Researcher: The target is an SCP2 domain-containing protein from a Deltaproteobacteria bacterium: MAVESVKDVFESLIPGRLERKPELAGQINAKYKFDVAGDDGGTWVVDLTTEGGSVTAGDGEADCNINIEAEDLMAIISGELNGQMAFMTGKLKVTGDMMLAMKLGSILGG

The starting antibody Fv, numbered sequentially along each chain, is: VH: QVQLQESGPGLVKPSQTLSLSCTVSGGSVSSGRTQWSWIRQYPGKGLEWIGYILNSQLIAYNPSLKSRITISQHTSENQFSLKLNSVTVADTAVYYCARLAYDEEKDEFSEIWGQGTMVTVSS VL: QSVLTQPPSASGSPGQSVTISCTGTSSDVGYGLVASWYQHHPGKAPKLIISEGTKRLSGVPDRFSGSKSGNTASLTVSGLQAEDEAEYYCSSGDGLDTIVFGGGTKLTVL

This is the structural model for those sequences.
Amino acid sequence: MAVESVKDVFESLIPGRLERKPELAGQINAKYKFDVAGDDGGTWVVDLTTEGGSVTAGDGEADCNINIEAEDLMAIISGELNGQMAFMTGKLKVTGDMMLAMKLGSILGG
Amino acid sequence: QVQLQESGPGLVKPSQTLSLSCTVSGGSVSSGRTQWSWIRQYPGKGLEWIGYILNSQLIAYNPSLKSRITISQHTSENQFSLKLNSVTVADTAVYYCARLAYDEEKDEFSEIWGQGTMVTVSS
Amino acid sequence: QSVLTQPPSASGSPGQSVTISCTGTSSDVGYGLVASWYQHHPGKAPKLIISEGTKRLSGVPDRFSGSKSGNTASLTVSGLQAEDEAEYYCSSGDGLDTIVFGGGTKLTVL
Repeated sequence: MAVESVKDVFESLIPGRLERKPELAGQINAKYKFDVAGDDGGTWVVDLTTEGGSVTAGDGEADCNINIEAEDLMAIISGELNGQMAFMTGKLKVTGDMMLAMKLGSILGG
Repeated sequence: QVQLQESGPGLVKPSQTLSLSCTVSGGSVSSGRTQWSWIRQYPGKGLEWIGYILNSQLIAYNPSLKSRITISQHTSENQFSLKLNSVTVADTAVYYCARLAYDEEKDEFSEIWGQGTMVTVSS
Repeated sequence: QSVLTQPPSASGSPGQSVTISCTGTSSDVGYGLVASWYQHHPGKAPKLIISEGTKRLSGVPDRFSGSKSGNTASLTVSGLQAEDEAEYYCSSGDGLDTIVFGGGTKLTVL
């Protein structure tokens, strides 16, 4: 499925991953907050503390907070930007539980 | 300028634990957004990534070795270490430590390797 | 587990160009291949020469260039010189947190 916008990531990509790999929520058992800046940005919470997980638009409590520009997020999704390099250059900002950031590939389709 | 030097035994017996240290000079092992890695090269073969510690917090291991590896940061000695349990002859290799960080002034990554230390696993 | 496949050897005469390929499996990459390239002369430590797929590091001769297309990264050495005889490795992230090296290519200058 082609992912063309930030909204597609949270409404289609991530939910689709959770459907194909329902065990993922139990393996992670945590909440992520994505604060995406720029055009088509917004805030989403990915809640993996319930069976199958969920993605909700809007603010909320989370164990791991991700701050990223919309352009950079889409570059990661398309493979133009490596997630590890994005972290090291400061494009992917992580606060809260840093160990949870290592599991983002499972969620974002890496 | 940052420099790295591996140290540890050159010979280890099968079933023992291989312990290596990497001493950092000209910089701090606690530097933020810095990746400290262990890599090895089998005799006559290619490079194999063993693992890293990133940002003094995030540890990742090669899945094929994960059950036997421990990487630790030792801030007071300005070192990071590798322990590889239950070694066999297949673990005979040159072991390198390396530092990867982003140089904001040059807008490029900078990676620095130690000279390597040969470890032989033999009875 | 991702695998990066390189030809085991390559050769060229002085002044010619040689291209070394590095191919990942599409199912294991999850996104496009963003490779780093290392030059390794026997008896010395490996040296990073290309990062972020295409970026030549400071101090690396401009006859070295990196390119990518989908799941394949390439290193091209133009104007081949005797000192370019070395082993060349590609490397890439494998998901968000692990790293893989290709098997290496021995470049011979004839």

Modeller: All structures and binding outcomes here are computed predictions, not measurements.

Researcher: Does combining heavy Arg33 to Tyr, heavy Tyr102 to Leu and light Gly30 to Gln damage binding?

Modeller: It does; predicted binding suffers badly. Originally, heavy Tyr102 rests on target Thr89, heavy Arg33 skims target Phe87 through Gly90, and light Gly30 grazes target Gly109. The candidate has no reliable placement, leaving the cause unclear.

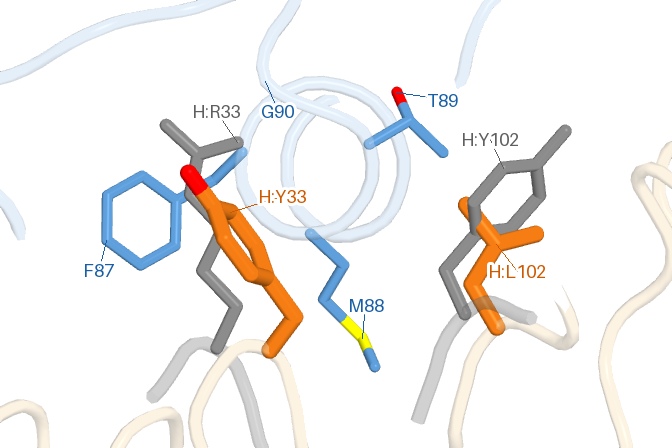
Heavy Arg33 to Tyr and Tyr102 to Leu, with old side chains gray, new ones orange, and target Phe87 through Gly90 blue. The close-ups each come from a single predicted structure, whose polar contacts are dashed; the text follows the consensus of the predictions, so the two can differ.

Researcher: Would heavy Phe109 to Met be a gain or a loss?

Modeller: Neither, as modelled. Methionine keeps the ring's contacts with target Met85 and Met88 but misses Thr89, suggesting a flexible hydrophobic side chain suffices. The start remains the working design.

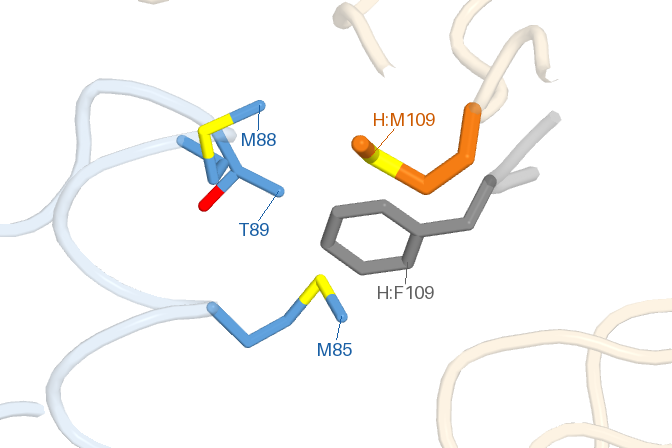
Heavy Phe109 to Met, with target Met85, Met88 and Thr89.

Researcher: Do heavy Asn55 to Tyr, light Val29 to Tyr and light Asp97 to Ile weaken or strengthen binding?

Modeller: They weaken predicted binding. Yet heavy Tyr55 adds hydrogen bonds to the target backbone at Phe87 and Met88, light Tyr29 turns a faint touch on target Gly110 into a hydrogen bond, and light 97 still meets target Met102. These contacts don't explain the loss.

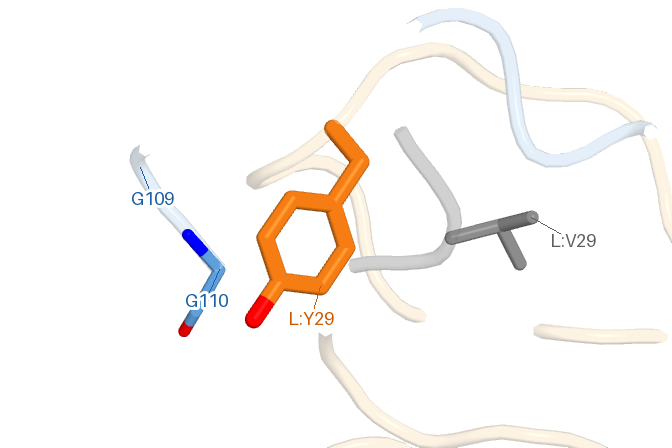
Light Val29 to Tyr, with target Gly109 and Gly110, the old binder overlaid on the new pose.

Researcher: Would heavy Tyr52 to Val, Leu58 to Ser and Ala60 to Ser disrupt binding?

Modeller: Yes, predicted binding falls. These CDR-H2 positions originally border target Met102, with heavy Leu58 also covering target Met98 and Met99. Smaller or more polar side chains may cover those methionines poorly, though the new pose is uncertain.

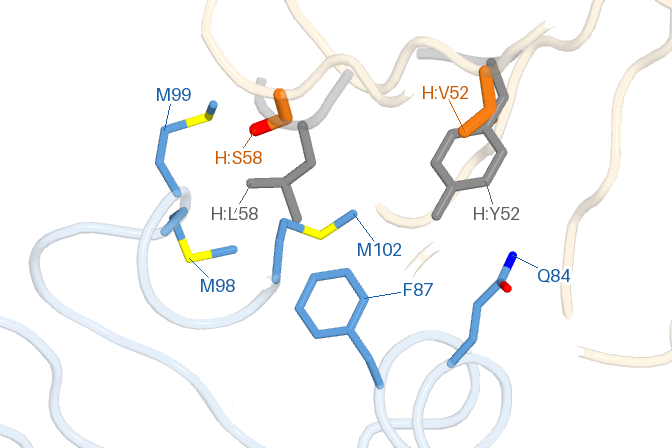
Heavy Leu58 to Ser and Tyr52 to Val, laid onto the earlier pose, with target Gln84, Phe87, Met98 and Met102.

Researcher: Is a candidate with heavy Gln35 to Arg, light Val34 to Pro and light Ile99 to Met a stronger binder?

Modeller: Yes, it is predicted stronger and becomes the working design. Heavy Arg35 keeps the contact with target Met88 and adds a hydrogen bond to target Gln84, as does heavy Tyr52. Light 34 moves from target Glu80 to Gly79, while light 99 still only brushes target Gln84. Better partners for that glutamine's amide may help, but no mutation earns separate credit.

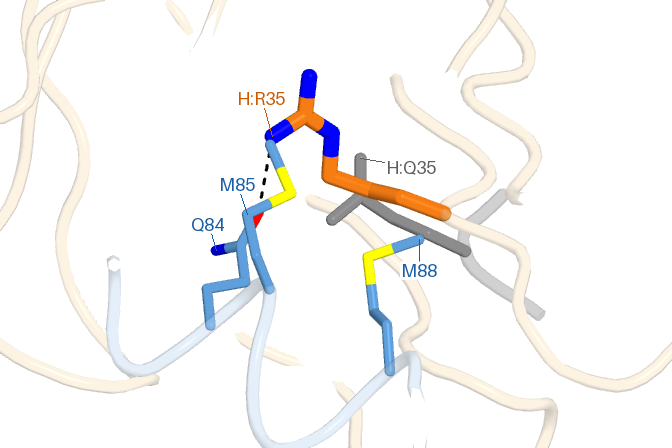
Heavy Gln35 to Arg, with target Gln84, Met85 and Met88.

Researcher: If the working design acquires heavy Phe109 to Ile and light Gly95 to Arg, which way does binding move?

Modeller: Probably nowhere; the prediction stays flat. The pose shifts, and heavy 109 keeps target Met85 but loses Met88 and Thr89. Light Arg95 finds no lasting partner where glycine skimmed the target. Neither mutation is kept.

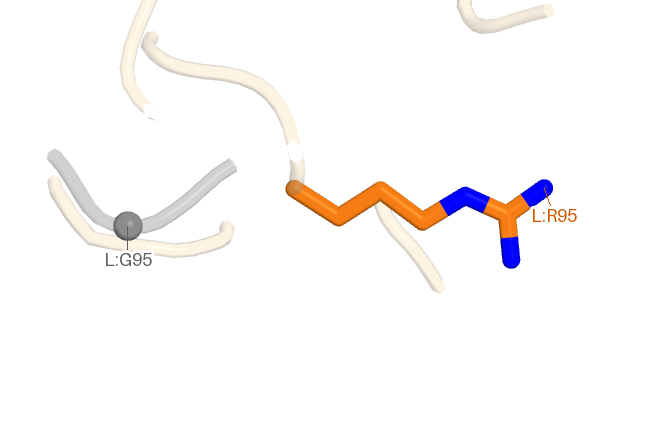
Light Gly95 to Arg, the old binder overlaid on the new pose.

Researcher: Do heavy Tyr52 to Arg, light Tyr31 to Leu and light Pro34 to Arg damage binding?

Modeller: They do; predicted binding drops sharply, with no dependable pose. Beforehand, heavy Tyr52 hydrogen-bonds to target Gln84, and both light residues lie near target Gly79. Replacing the rigid proline might unsettle CDR-L1, but the mutations aren't separated here.

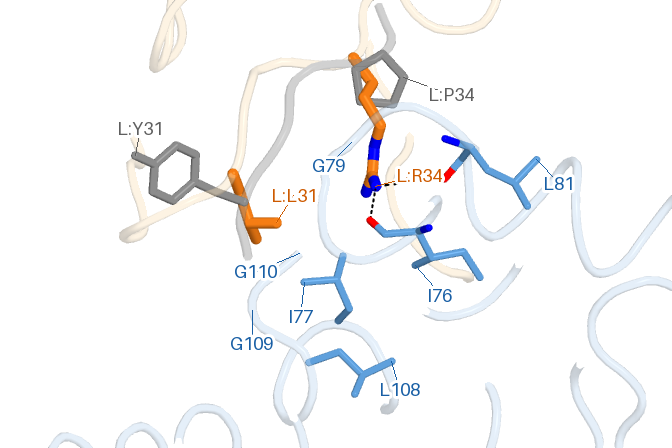
Light Tyr31 to Leu and Pro34 to Arg, with target Ile76, Ile77, Gly79 and Leu81.

Researcher: Would heavy Tyr52 to Arg alone be a gain or a loss?

Modeller: Neither, by prediction, so tyrosine stays. Its hydrogen bond to target Gln84 disappears, but the backbones of light Gly95 and Thr98 bond to that residue, perhaps compensating. The preceding loss therefore seems to involve the light mutations.

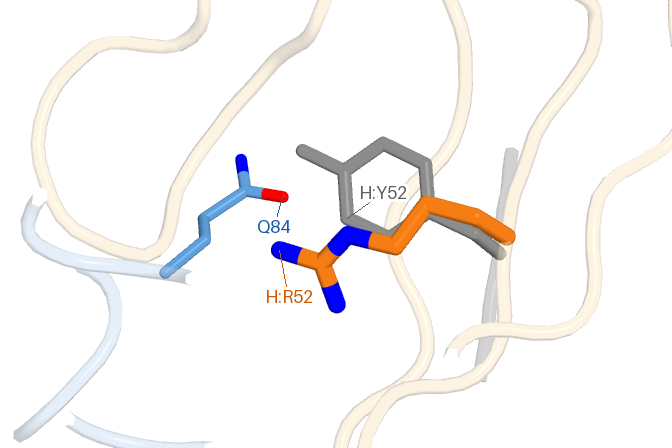
Heavy Tyr52 to Arg, with target Gln84.

Researcher: Do heavy Asn55 to Gly, light Asp28 to Gly and light Tyr31 to Glu weaken or strengthen binding?

Modeller: They weaken modelled binding. Heavy 55 loses hydrogen bonds to the target backbone at Phe87 and Met88, and light 28 loses salt bridges to target Arg17 and Arg20. Light 31 remains peripheral. Either set of lost polar contacts could contribute.

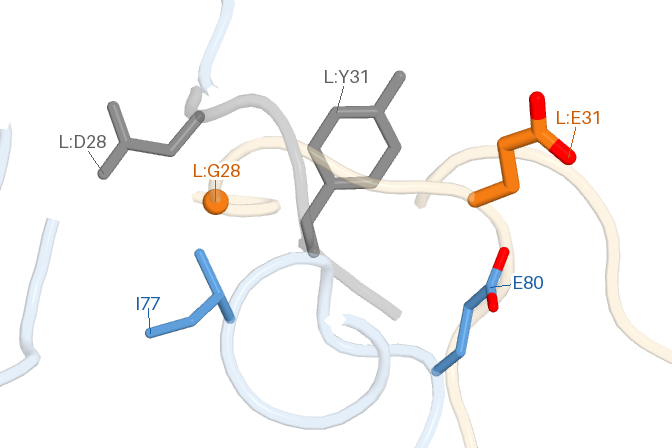
Light Tyr31 to Glu and Asp28 to Gly, with target Ile77 and Glu80, the old binder overlaid on the new pose.

Researcher: Would heavy Leu58 to Ser with light Leu96 to Tyr disrupt binding?

Modeller: Yes, severely, in the prediction. Both leucines lie against target Phe87 and Met102. Serine may leave that hydrophobic patch uncovered and tyrosine may crowd it, but there is no trustworthy pose to tell.

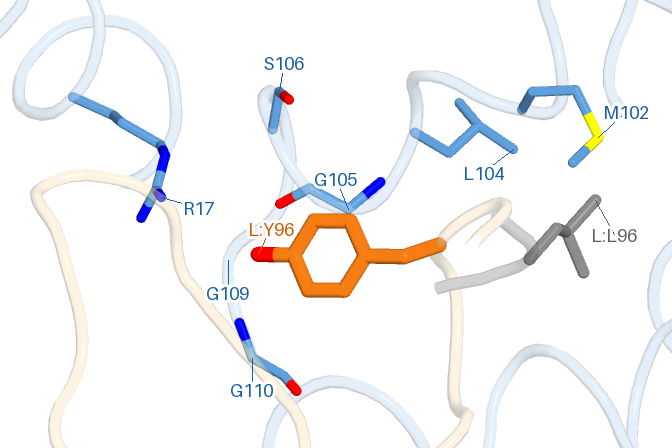
Light Leu96 to Tyr, laid onto the earlier pose, with target Met102, Leu104 and Gly105.

Researcher: Does heavy Leu54 to Ser make a stronger binder?

Modeller: No, it is predicted far weaker and cannot be placed reliably. This CDR-H2 leucine nestles against target Gln84, Phe87 and Met88, and a small polar serine probably cannot replace its nonpolar surface.

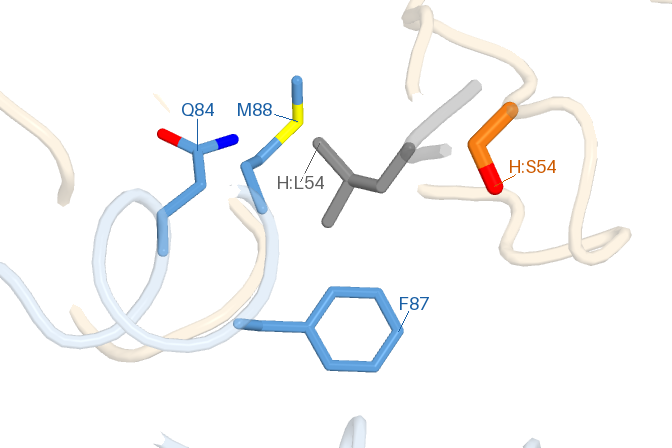
Heavy Leu54 to Ser, with target Gln84, Phe87 and Met88.

Researcher: With light Gly95 to Phe, which way would binding move?

Modeller: Upward, the prediction says. Glycine only skims target Gly83, Gln84 and Gly105, whereas the ring reaches from CDR-L3 to target Ile76, Leu92, Leu104 and Leu108. It apparently fills a hydrophobic pocket, which would suit the earlier charged arginine poorly. This becomes the working design.

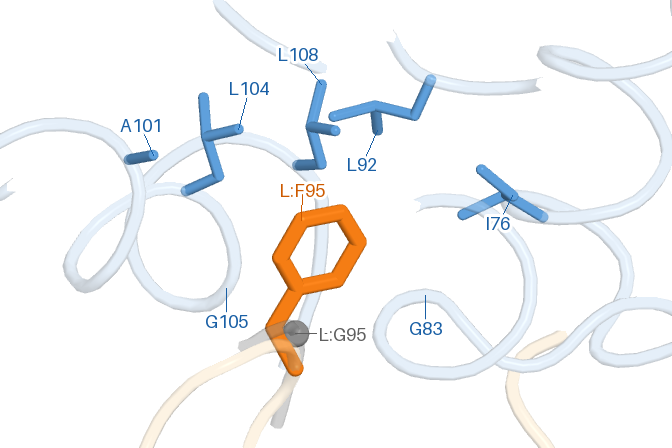
Light Gly95 to Phe, with target Ile76, Leu92, Leu104 and Leu108.

Researcher: Do light Val29 to Phe and Leu33 to Asn damage binding?

Modeller: They don't; predicted binding improves, and both are kept. Neither old residue holds a steady contact, and afterwards only light Phe29 grazes target Gly79. However, light Tyr31 gains contacts with target Leu13 and Gly110 and a backbone hydrogen bond with target Ile76, suggesting an indirect benefit through the shape of CDR-L1.

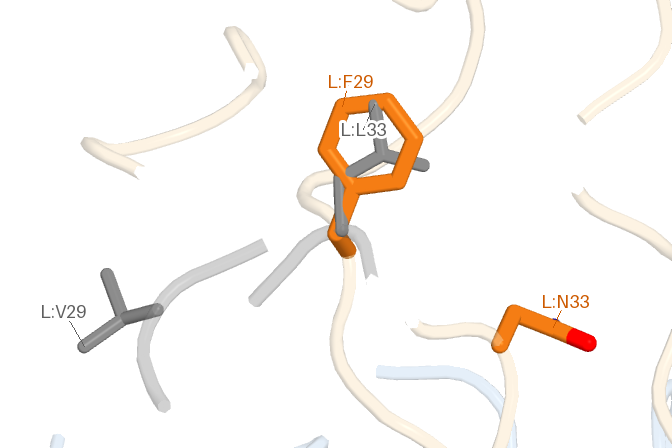
Light Val29 to Phe and Leu33 to Asn, the old binder overlaid on the new pose.

Researcher: Would heavy Leu58 to Phe with light Asp97 to Gly be a gain or a loss?

Modeller: A large predicted loss. Heavy 58 keeps its partners, but light 97 leaves target Met102, and light Tyr31 loses target Leu13 and its backbone bonds with target Ile76 and Ile77. The harm may thus spread to CDR-L1.

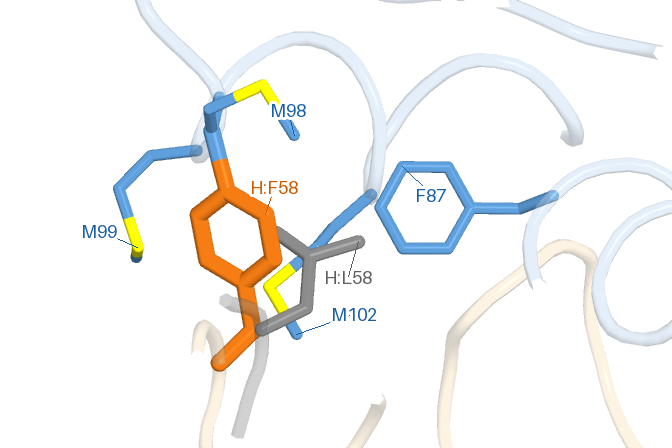
Heavy Leu58 to Phe, with target Phe87, Met98, Met99 and Met102.

Researcher: Do heavy Ile59 to Thr, light Gly32 to Thr and light Leu96 to Phe weaken or strengthen binding?

Modeller: They greatly weaken computed binding. Light 32 loses backbone hydrogen bonds with target Ile76 and Gly83, perhaps because threonine cannot approach as closely as glycine. Light 96 trades target Leu92 for Met102, while heavy 59 stays marginal. Their separate effects are unknown.

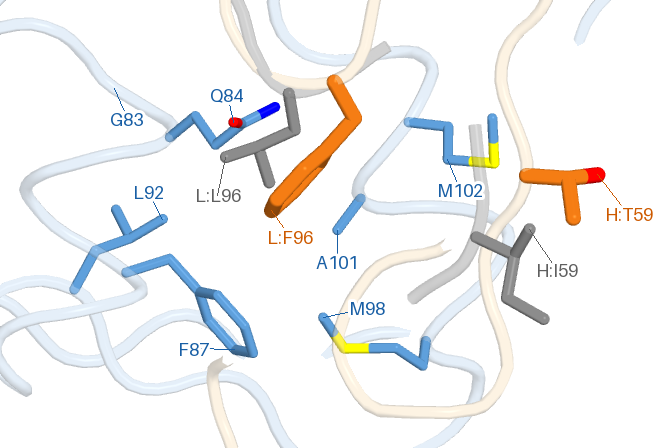
Light Leu96 to Phe and heavy Ile59 to Thr, with target Gln84, Phe87, Leu92 and Met102.

Researcher: Would heavy Leu54 to Tyr disrupt binding?

Modeller: Yes, predicted binding falls steeply, leaving no credible pose. Tyrosine may be too bulky for leucine's place against target Gln84, Phe87 and Met88. Given the serine result, both size and hydrophobicity seem to matter.

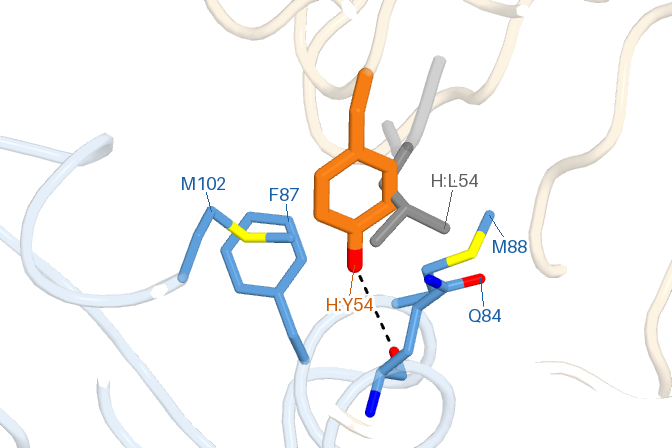
Heavy Leu54 to Tyr, with target Gln84, Phe87, Met88 and Met102.

Researcher: Which design is best overall?

Modeller: The one carrying heavy Gln35 to Arg with light Val29 to Phe, Leu33 to Asn, Val34 to Pro, Gly95 to Phe and Ile99 to Met. It has a confidently modelled interface and is predicted to bind far better than the start: VH: QVQLQESGPGLVKPSQTLSLSCTVSGGSVSSGRTRWSWIRQYPGKGLEWIGYILNSQLIAYNPSLKSRITISQHTSENQFSLKLNSVTVADTAVYYCARLAYDEEKDEFSEIWGQGTMVTVSS VL: QSVLTQPPSASGSPGQSVTISCTGTSSDFGYGNPASWYQHHPGKAPKLIISEGTKRLSGVPDRFSGSKSGNTASLTVSGLQAEDEAEYYCSSGDFLDTMVFGGGTKLTVL

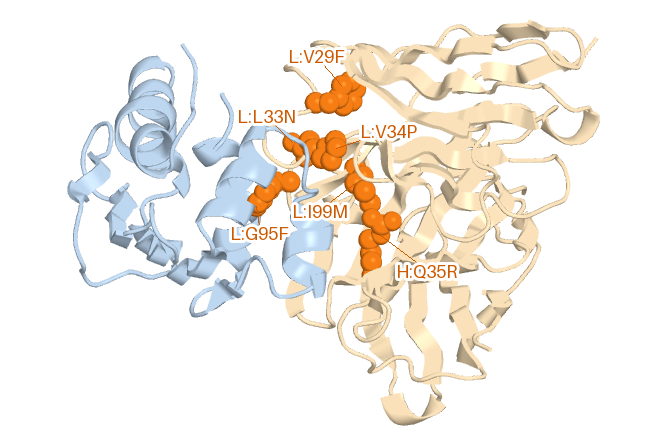
The final complex, with the target pale blue, the binder pale orange and the changed side chains as orange spheres.

Researcher: What does this target want from a binder?

Modeller: The predictions favor well-fitted hydrophobic side chains, most clearly light Phe95 among target Ile76, Leu92, Leu104 and Leu108, and heavy Leu54 against target Phe87 and Met88. Heavy Leu58 and light Leu96 also cover target Phe87, while heavy 109, over target Met85, accepts phenylalanine or methionine.

Around these, they favor hydrogen bonds from heavy Arg35 to target Gln84, from heavy Asn55 to the backbone of target Phe87, and from the backbone of light Tyr31 and Gly32 to that of the target around Ile76.

They argue against serine or tyrosine at heavy 54. Less certainly, since those mutations come in groups, they discourage replacing heavy Leu58, light Leu96, or light Tyr31, Gly32 and Pro34.